Variants of a minibinder against a glutathione transferase

The target is a glutathione transferase from Gammaproteobacteria.

Target sequence: MSEPAITLWSDNEYFSPYVLSAYVALHEKALPFTLKTVDLASGAQHGAGWPGFRLTQRVPSLEIDGFMLSESSAIAEYLDERFAPPEWERLYPHDRENRARARQVQAWLRSDLLPIREARSTDVVFAGAKKAPLTAAGQASADKLFAIAGELLAHGKPNLFGEWCIADVDLALMLNRLVMHGDPVPERLAEYATFQWQRSSVQRYVALSAKRAG

Starting binder sequence: MKKWKISAGEYARLKRLRDRYEKRFERRLKELIEAGRYEEIYEVTGVDYIEYLLLKEQLKLWEVE

Structure prediction before any mutation:
Amino acid sequence: MSEPAITLWSDNEYFSPYVLSAYVALHEKALPFTLKTVDLASGAQHGAGWPGFRLTQRVPSLEIDGFMLSESSAIAEYLDERFAPPEWERLYPHDRENRARARQVQAWLRSDLLPIREARSTDVVFAGAKKAPLTAAGQASADKLFAIAGELLAHGKPNLFGEWCIADVDLALMLNRLVMHGDPVPERLAEYATFQWQRSSVQRYVALSAKRAG
Amino acid sequence: MKKWKISAGEYARLKRLRDRYEKRFERRLKELIEAGRYEEIYEVTGVDYIEYLLLKEQLKLWEVE
């Protein structure tokens, strides 16, 4: 079977949490790919080579054998379907209910918690940026994250659902916006976020970002 | 600092990924050498070798439950 031709498009700073998610997904599938960048500040999202030009114009964008797809969770689902377990390592839990919960976590992190995402932008995580203390809204948002993540991780294990899944990366990034800034985070959640961040697929992306930021 | 333990299944998963990268690296390297394409070795195989090394080191960092 011939190997697919895969390109992943990233921002040129490697600060996108959603590019991180898709990057990790490709590495966790052990799929070879070409990483290309776009300069979003220059308006490159309007260029002819943008895979989602008429639809989304966002990173990450995947191109695989001529098929173009954006949205990191859609990309991860697509990879899990096309390169399916057991032949390929899974990105989502095998158990149907756990898989639904993983998708819920991913969607929730993208649709909620805006005060955290604004107060602790990803340059905190990837470039060590220091920000002002959280506002009341930021702290309320952090408390919500801690309550929900605490419930999901009450079992005390290092992964949300027993075995690693792509939602672990996304949750760990959200928590690390606070942990890496030095905000107070419940010890169990800080340990979880630190553990998940040590994964080689994650550290590979961190290394790319560190070179561009410095 | 407390180290987290991982399941035997997760440890096995990481070993399979390490082995997959290693196997592809070795196959592609052999193909390039046999074809005399020495100047392409780093570009074609370097990512796989680096991922193999990273996973190899990552496996040393965890305790298996």

All structures and effects described here are predictions of a model rather than measurements, and real binding may differ.

Predicted affinity following R20D turns out far lower than that of the starting binder, which serves as the reference until a mutant improves on it. R20, in the binder's first helix, lies against target A30 and W88 and hydrogen-bonds to the backbone of target E87. The mutant cannot be placed on the target with confidence. Aspartate is probably too short to cover this surface, and it cannot donate a hydrogen bond to a backbone carbonyl.

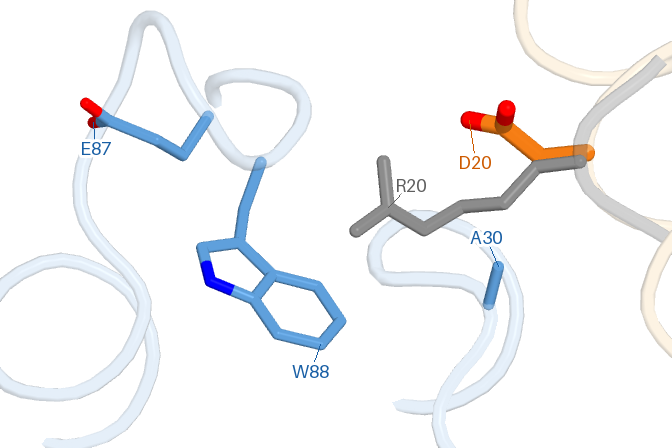
R20D with target A30, E87 and W88, showing the old side chain in gray, the new one in orange and target residues in blue. The close-ups each come from a single predicted structure, whose polar contacts are dashed; the discussion ignores those that don't recur across predictions.

Per the model, R13E+E51L probably impairs recognition of the target severely. In the reference, first-helix R13 forms a salt bridge with target E28, rests on target E89 and W164, and hydrogen-bonds to the backbone of target R90. E51, in the second helix, engages target H27 and R204. No reliable binding mode emerges for the mutant. A glutamate facing two target acids is a plausible cause, but leucine also removes a polar group, and the two effects cannot be separated.

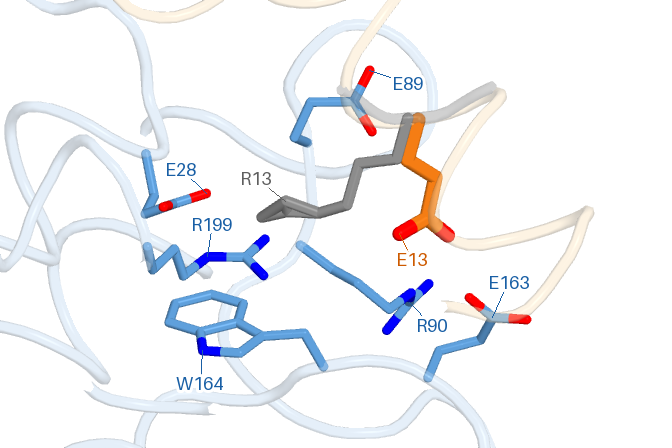
R13E, overlaid on the reference pose, with target E28, E89, R90, E163, W164 and R199.

W4I is flagged by the model for a possible large loss of affinity. W4, in the binder's first strand, sits against target F195, and with isoleucine the position of the whole binder becomes uncertain. Hydrophobicity alone seems insufficient here, perhaps because reaching the phenylalanine takes a broad ring.

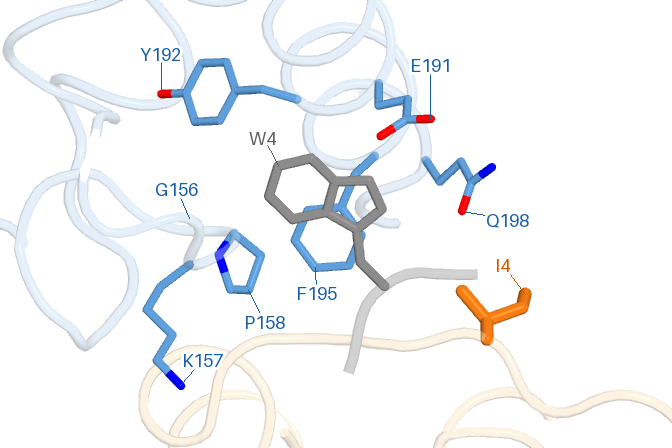
W4I, overlaid on the reference pose, with target G156, K157, P158, E191, Y192, F195 and Q198.

Computed affinity for the target after R13E+L55V is greatly reduced, and no dependable complex is obtained. Second-helix L55 only grazes target S200, whereas R13 has several partners, including the acidic target residues E28 and E89. Both mutants carrying R13E fare badly, which points toward the charge reversal, although neither tests it alone.

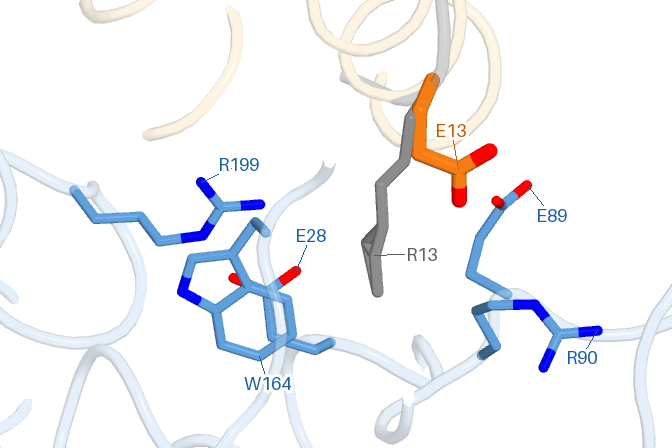
R13E, overlaid on the reference pose, with target E28, E89, R90, W164 and R199.

In terms of predicted binding, E10N makes the binder far inferior to the reference. E10, in the first helix, hydrogen-bonds to the backbone of target W164 and pairs with target R199. The model finds no convincing placement for the mutant. Asparagine is shorter and uncharged, so it may fail to reach the target backbone or accept a weaker bond from it.

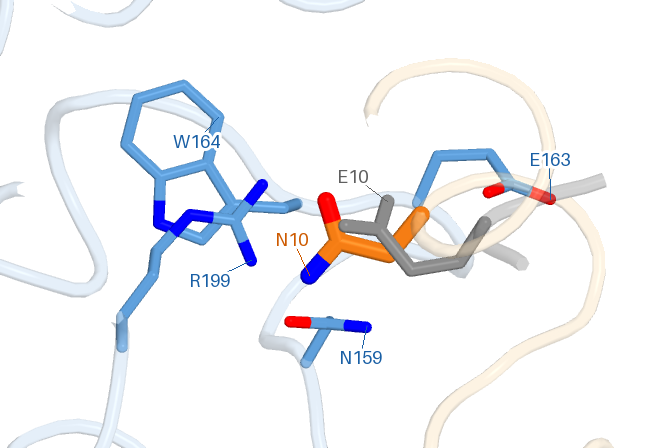
E10N, overlaid on the reference pose, with target N159, E163, W164 and R199.

Modelled affinity following W62Y turns out higher. This position in the binder's second strand meets target F195 with either side chain. The smaller ring may fit more comfortably near binder W4 and I6, which share that phenylalanine, but the contacts themselves do not explain the gain. W62Y is carried forward in the new reference.

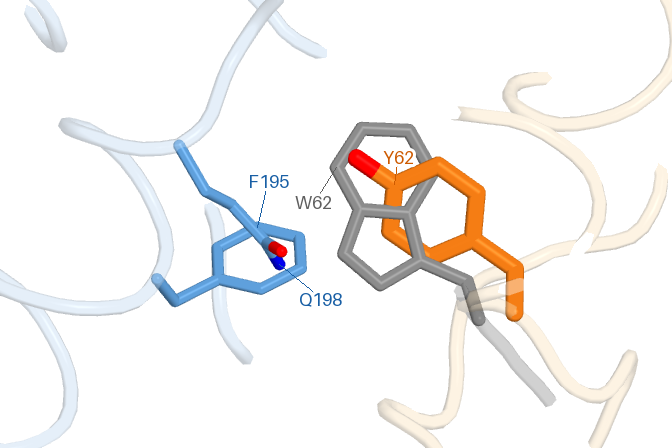
W62Y with target F195 and Q198.

According to the model, R16T probably causes a major loss of target recognition. First-helix R16 lies along target E89 and forms a salt bridge with it. Threonine has neither the length nor the charge to do so, and its branched side chain suits helices poorly. Either could explain why the mutant has no well-defined place on the target.

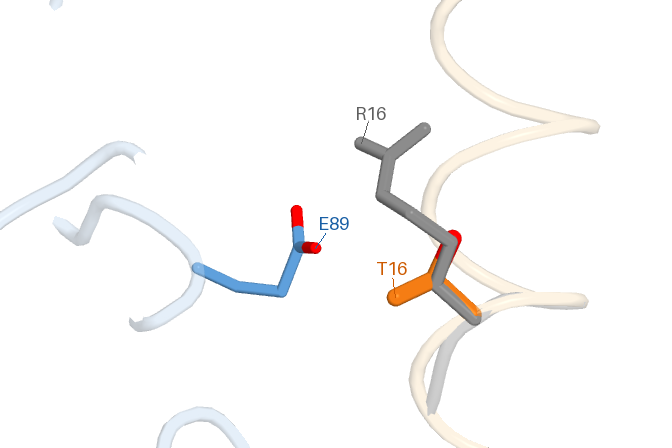
R16T with target E89.

The prediction flags R24I for a possible steep drop in affinity. R24, further along the first helix, hydrogen-bonds to the backbone of target A30 and leans on target P32. The mutant's binding mode is unresolved. Isoleucine offers a nonpolar surface for the proline but no hydrogen-bond donor, which suggests that the backbone bond matters.

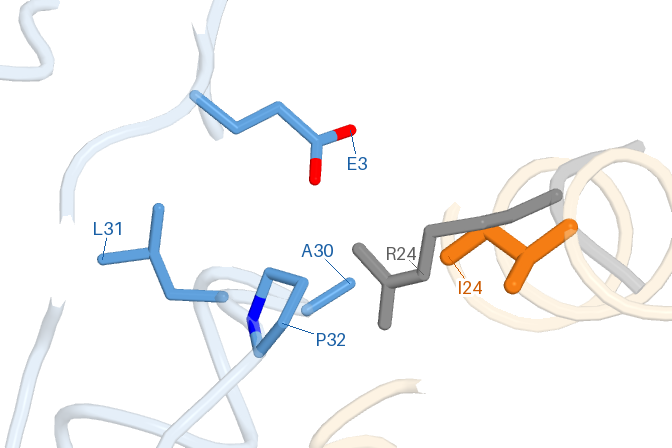
R24I with target E3, A30, L31 and P32.

Expected affinity for the target after W4L is reduced. In the current reference W4 covers target T194 and F195, whereas leucine makes no lasting contact. Binder I6 also leaves target F195, and binder R13 and L17 lose interactions with target E89, although L17 gains target A30. As with isoleucine, a smaller aliphatic side chain seems unable to hold this strand against the target.

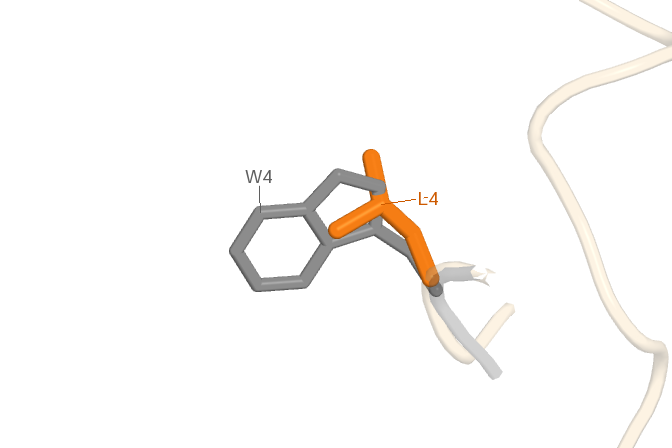
W4L, with the reference binder overlaid on the mutant pose and no target residue near enough to draw.

For binding the target, L17M is predicted to leave the binder inferior to the reference. First-helix L17 contacts target E28 and E89, presumably through their nonpolar stems. Methionine retains only the first, and binder Q58 loses its packing against target R199. The branched leucine may fill this space better than a flexible, linear chain.

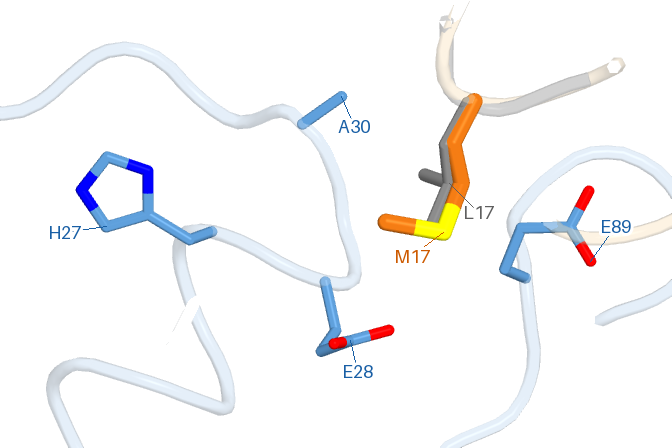
L17M with target H27, E28, A30 and E89.

Affinity following E51N comes out higher in the prediction. E51 rests against target H27 and R204, with a hydrogen bond to the first and a salt bridge to the second. Asparagine hydrogen-bonds to both, while binder W4 loses touch with target T194. The salt bridge thus appears dispensable, and a compact, neutral polar group may suit the site better. E51N joins W62Y in the reference.

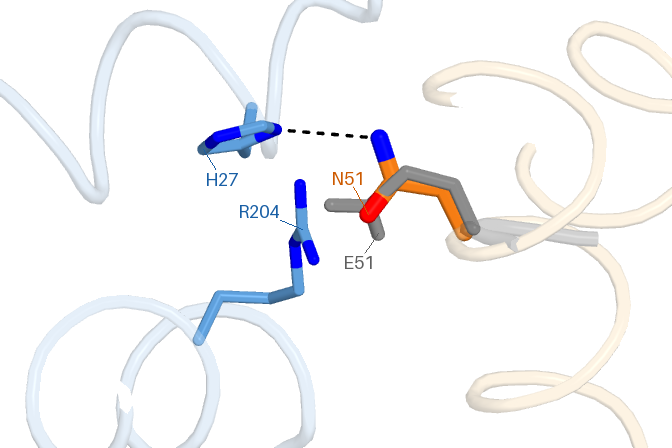
E51N with target H27 and R204.

Per the model, Y21I probably weakens recognition of the target greatly. First-helix Y21 hydrogen-bonds to both the backbone and the side chain of target H27 and touches target A30. Isoleucine keeps only the alanine contact. Binder N51 also loses its bond to target H27, E10 its bond to target W164, and L17 its contact with target E28. The tyrosine's ring and hydroxyl may therefore help to seat much of the interface.

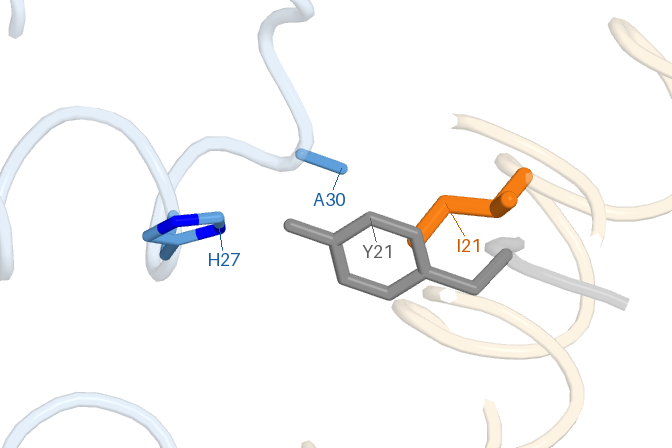
Y21I with target H27 and A30.

R24W+R27L is flagged in the model for a possible affinity loss. Tryptophan preserves the contacts with target A30 and P32, including the backbone hydrogen bond, and adds target M1 and E3. One helical turn away, leucine gives up the salt bridge between R27 and target E3 for contact with target M1. Binder W4 and R28 gain some packing, but Y62 separates from target F195. The added contacts apparently do not repay these losses, though neither edit can be blamed alone.

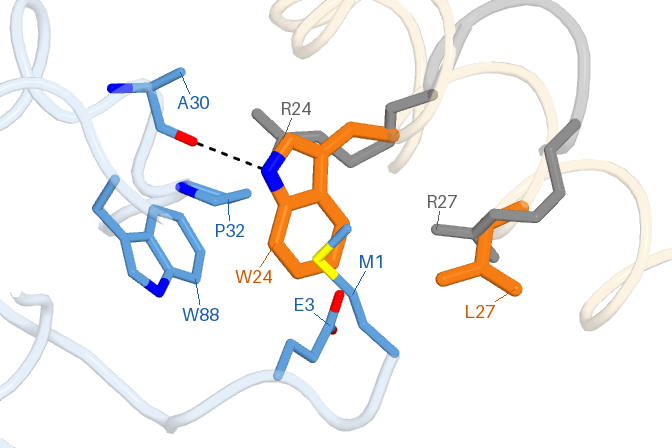
R24W+R27L with target M1, E3, A30, P32 and W88.

Predicted affinity for the target after L54M+Q58E is greatly improved. Both positions lie in the second helix. Where leucine touches only target R204, methionine also reaches target Q203, and its backbone hydrogen-bonds to target S200. E58 keeps the glutamine's contact with target R199 and its hydrogen bonds to the backbone and side chain of target S200. Elsewhere, binder E10, Y21 and L55 settle against target E163, H27 and S200, respectively, while E10 loses its salt bridge to target R199, N51 its bond to target H27, and R16 its packing on target E89. A better fit around target S200 may underlie the gain, which belongs to the pair. Both edits enter the reference.

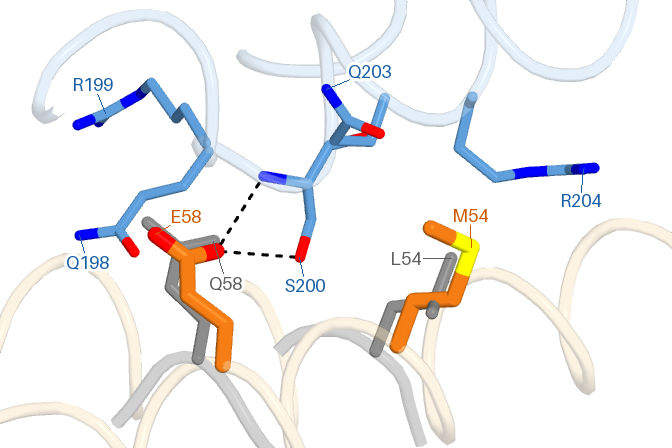
L54M+Q58E with target Q198, R199, S200, Q203 and R204.

In terms of modelled binding, L55F presumably makes the binder inferior to the reference. Both side chains lie against target S200, so the local contact does not explain the decline. Binder Y21 trades packing on target H27 for a hydrogen bond, N51 regains its bond to that histidine, and L17 shifts from target A30 to E89. The bulkier ring may nudge the helices into a less favorable position.

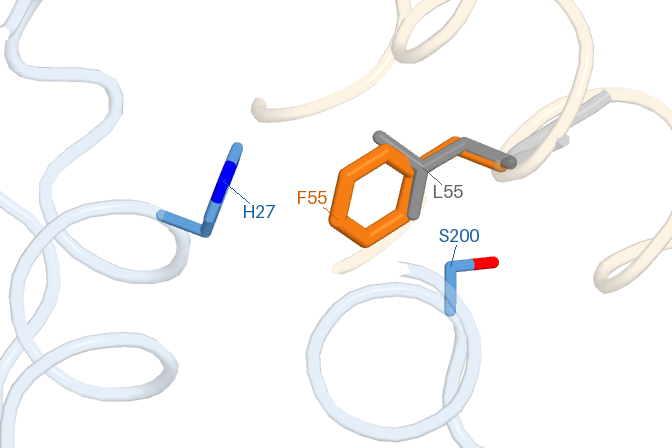
L55F with target H27 and S200.

Computed affinity following E58S turns out essentially unchanged. Serine merely brushes target Q198 and S200, giving up the glutamate's hydrogen bonds and its contact with target R199. The bond from the M54 backbone to target S200 also disappears, while binder W4 shifts its packing from target Q198 to E191 and L55 gains target H27. Either the new contacts compensate or the lost ones contribute little. The reference keeps E58.

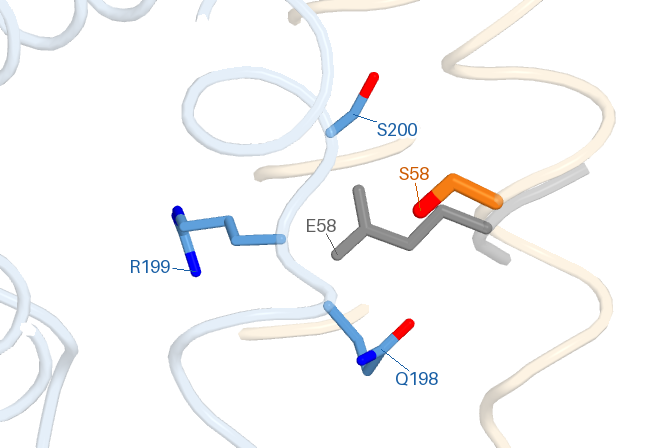
E58S with target Q198, R199 and S200.

The model indicates that E31Q+E58Q probably impairs recognition of the target severely. Position 31, in the binder's first helix, has no stable target contact with either residue, and Q58 retains the contacts of E58. The M54 backbone bond is lost, as is the packing of binder E10 on target E163 and of Y21 on target H27, despite added polar contacts from binder E10, R13 and Y21. Since E58S tolerates losing both the charge and that backbone bond, the contacts explain the drop poorly. Glutamine at 58 may seat the helix differently, or E31Q may act indirectly. Neither edit is kept.

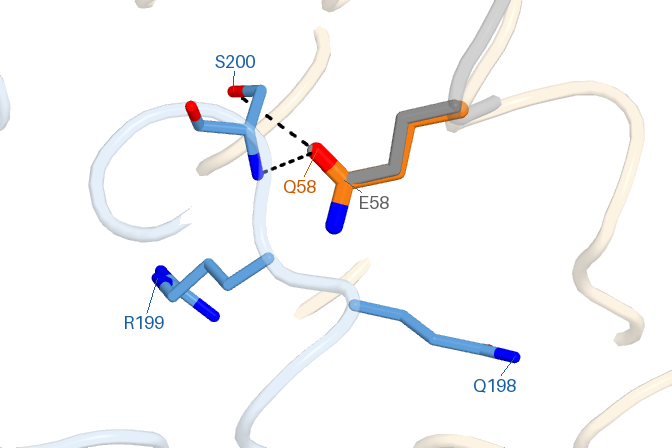
E58Q with target Q198, R199 and S200.

The best design overall carries E51N+L54M+Q58E+W62Y. It is predicted to bind far better than the starting binder, and its interface is modelled with confidence.

Final binder sequence: MKKWKISAGEYARLKRLRDRYEKRFERRLKELIEAGRYEEIYEVTGVDYINYLMLKEELKLYEVE

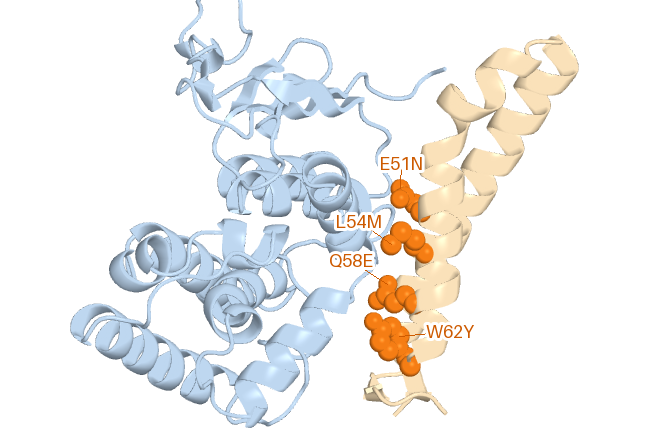
The final complex, with the target in pale blue, the binder in pale orange and side chains that differ from the start as orange spheres.

The predictions favor a binder whose first helix presents long, positively charged side chains to the target's acids: R13 to target E28, R16 to target E89, and R27 and R28 to target E3. They also favor side chains that hydrogen-bond to the target backbone, as binder E10, R13, R20, Y21 and R24 do at target W164, R90, E87, H27 and A30, respectively. Among these, leucine is preferred to methionine at binder position 17. Target F195 is best served by a hydrophobic cluster from the binder's strands, with tryptophan at 4 and tyrosine at 62 alongside I6.

On the second helix, the predictions prefer a small polar asparagine at 51 facing target R204, leucine at 55, and methionine at 54 together with glutamate at 58 around target S200, although serine at 58 does about as well. They disfavor acids at binder positions 13 and 20, shorter replacements at 10, 16, 21 and 24, aliphatic residues at 4 and a bulky ring at 55, with the evidence at 13 coming only from double mutants. The pairs R24W+R27L and E31Q+E58Q are likewise best avoided, and both show that new contacts do not by themselves bring higher predicted affinity.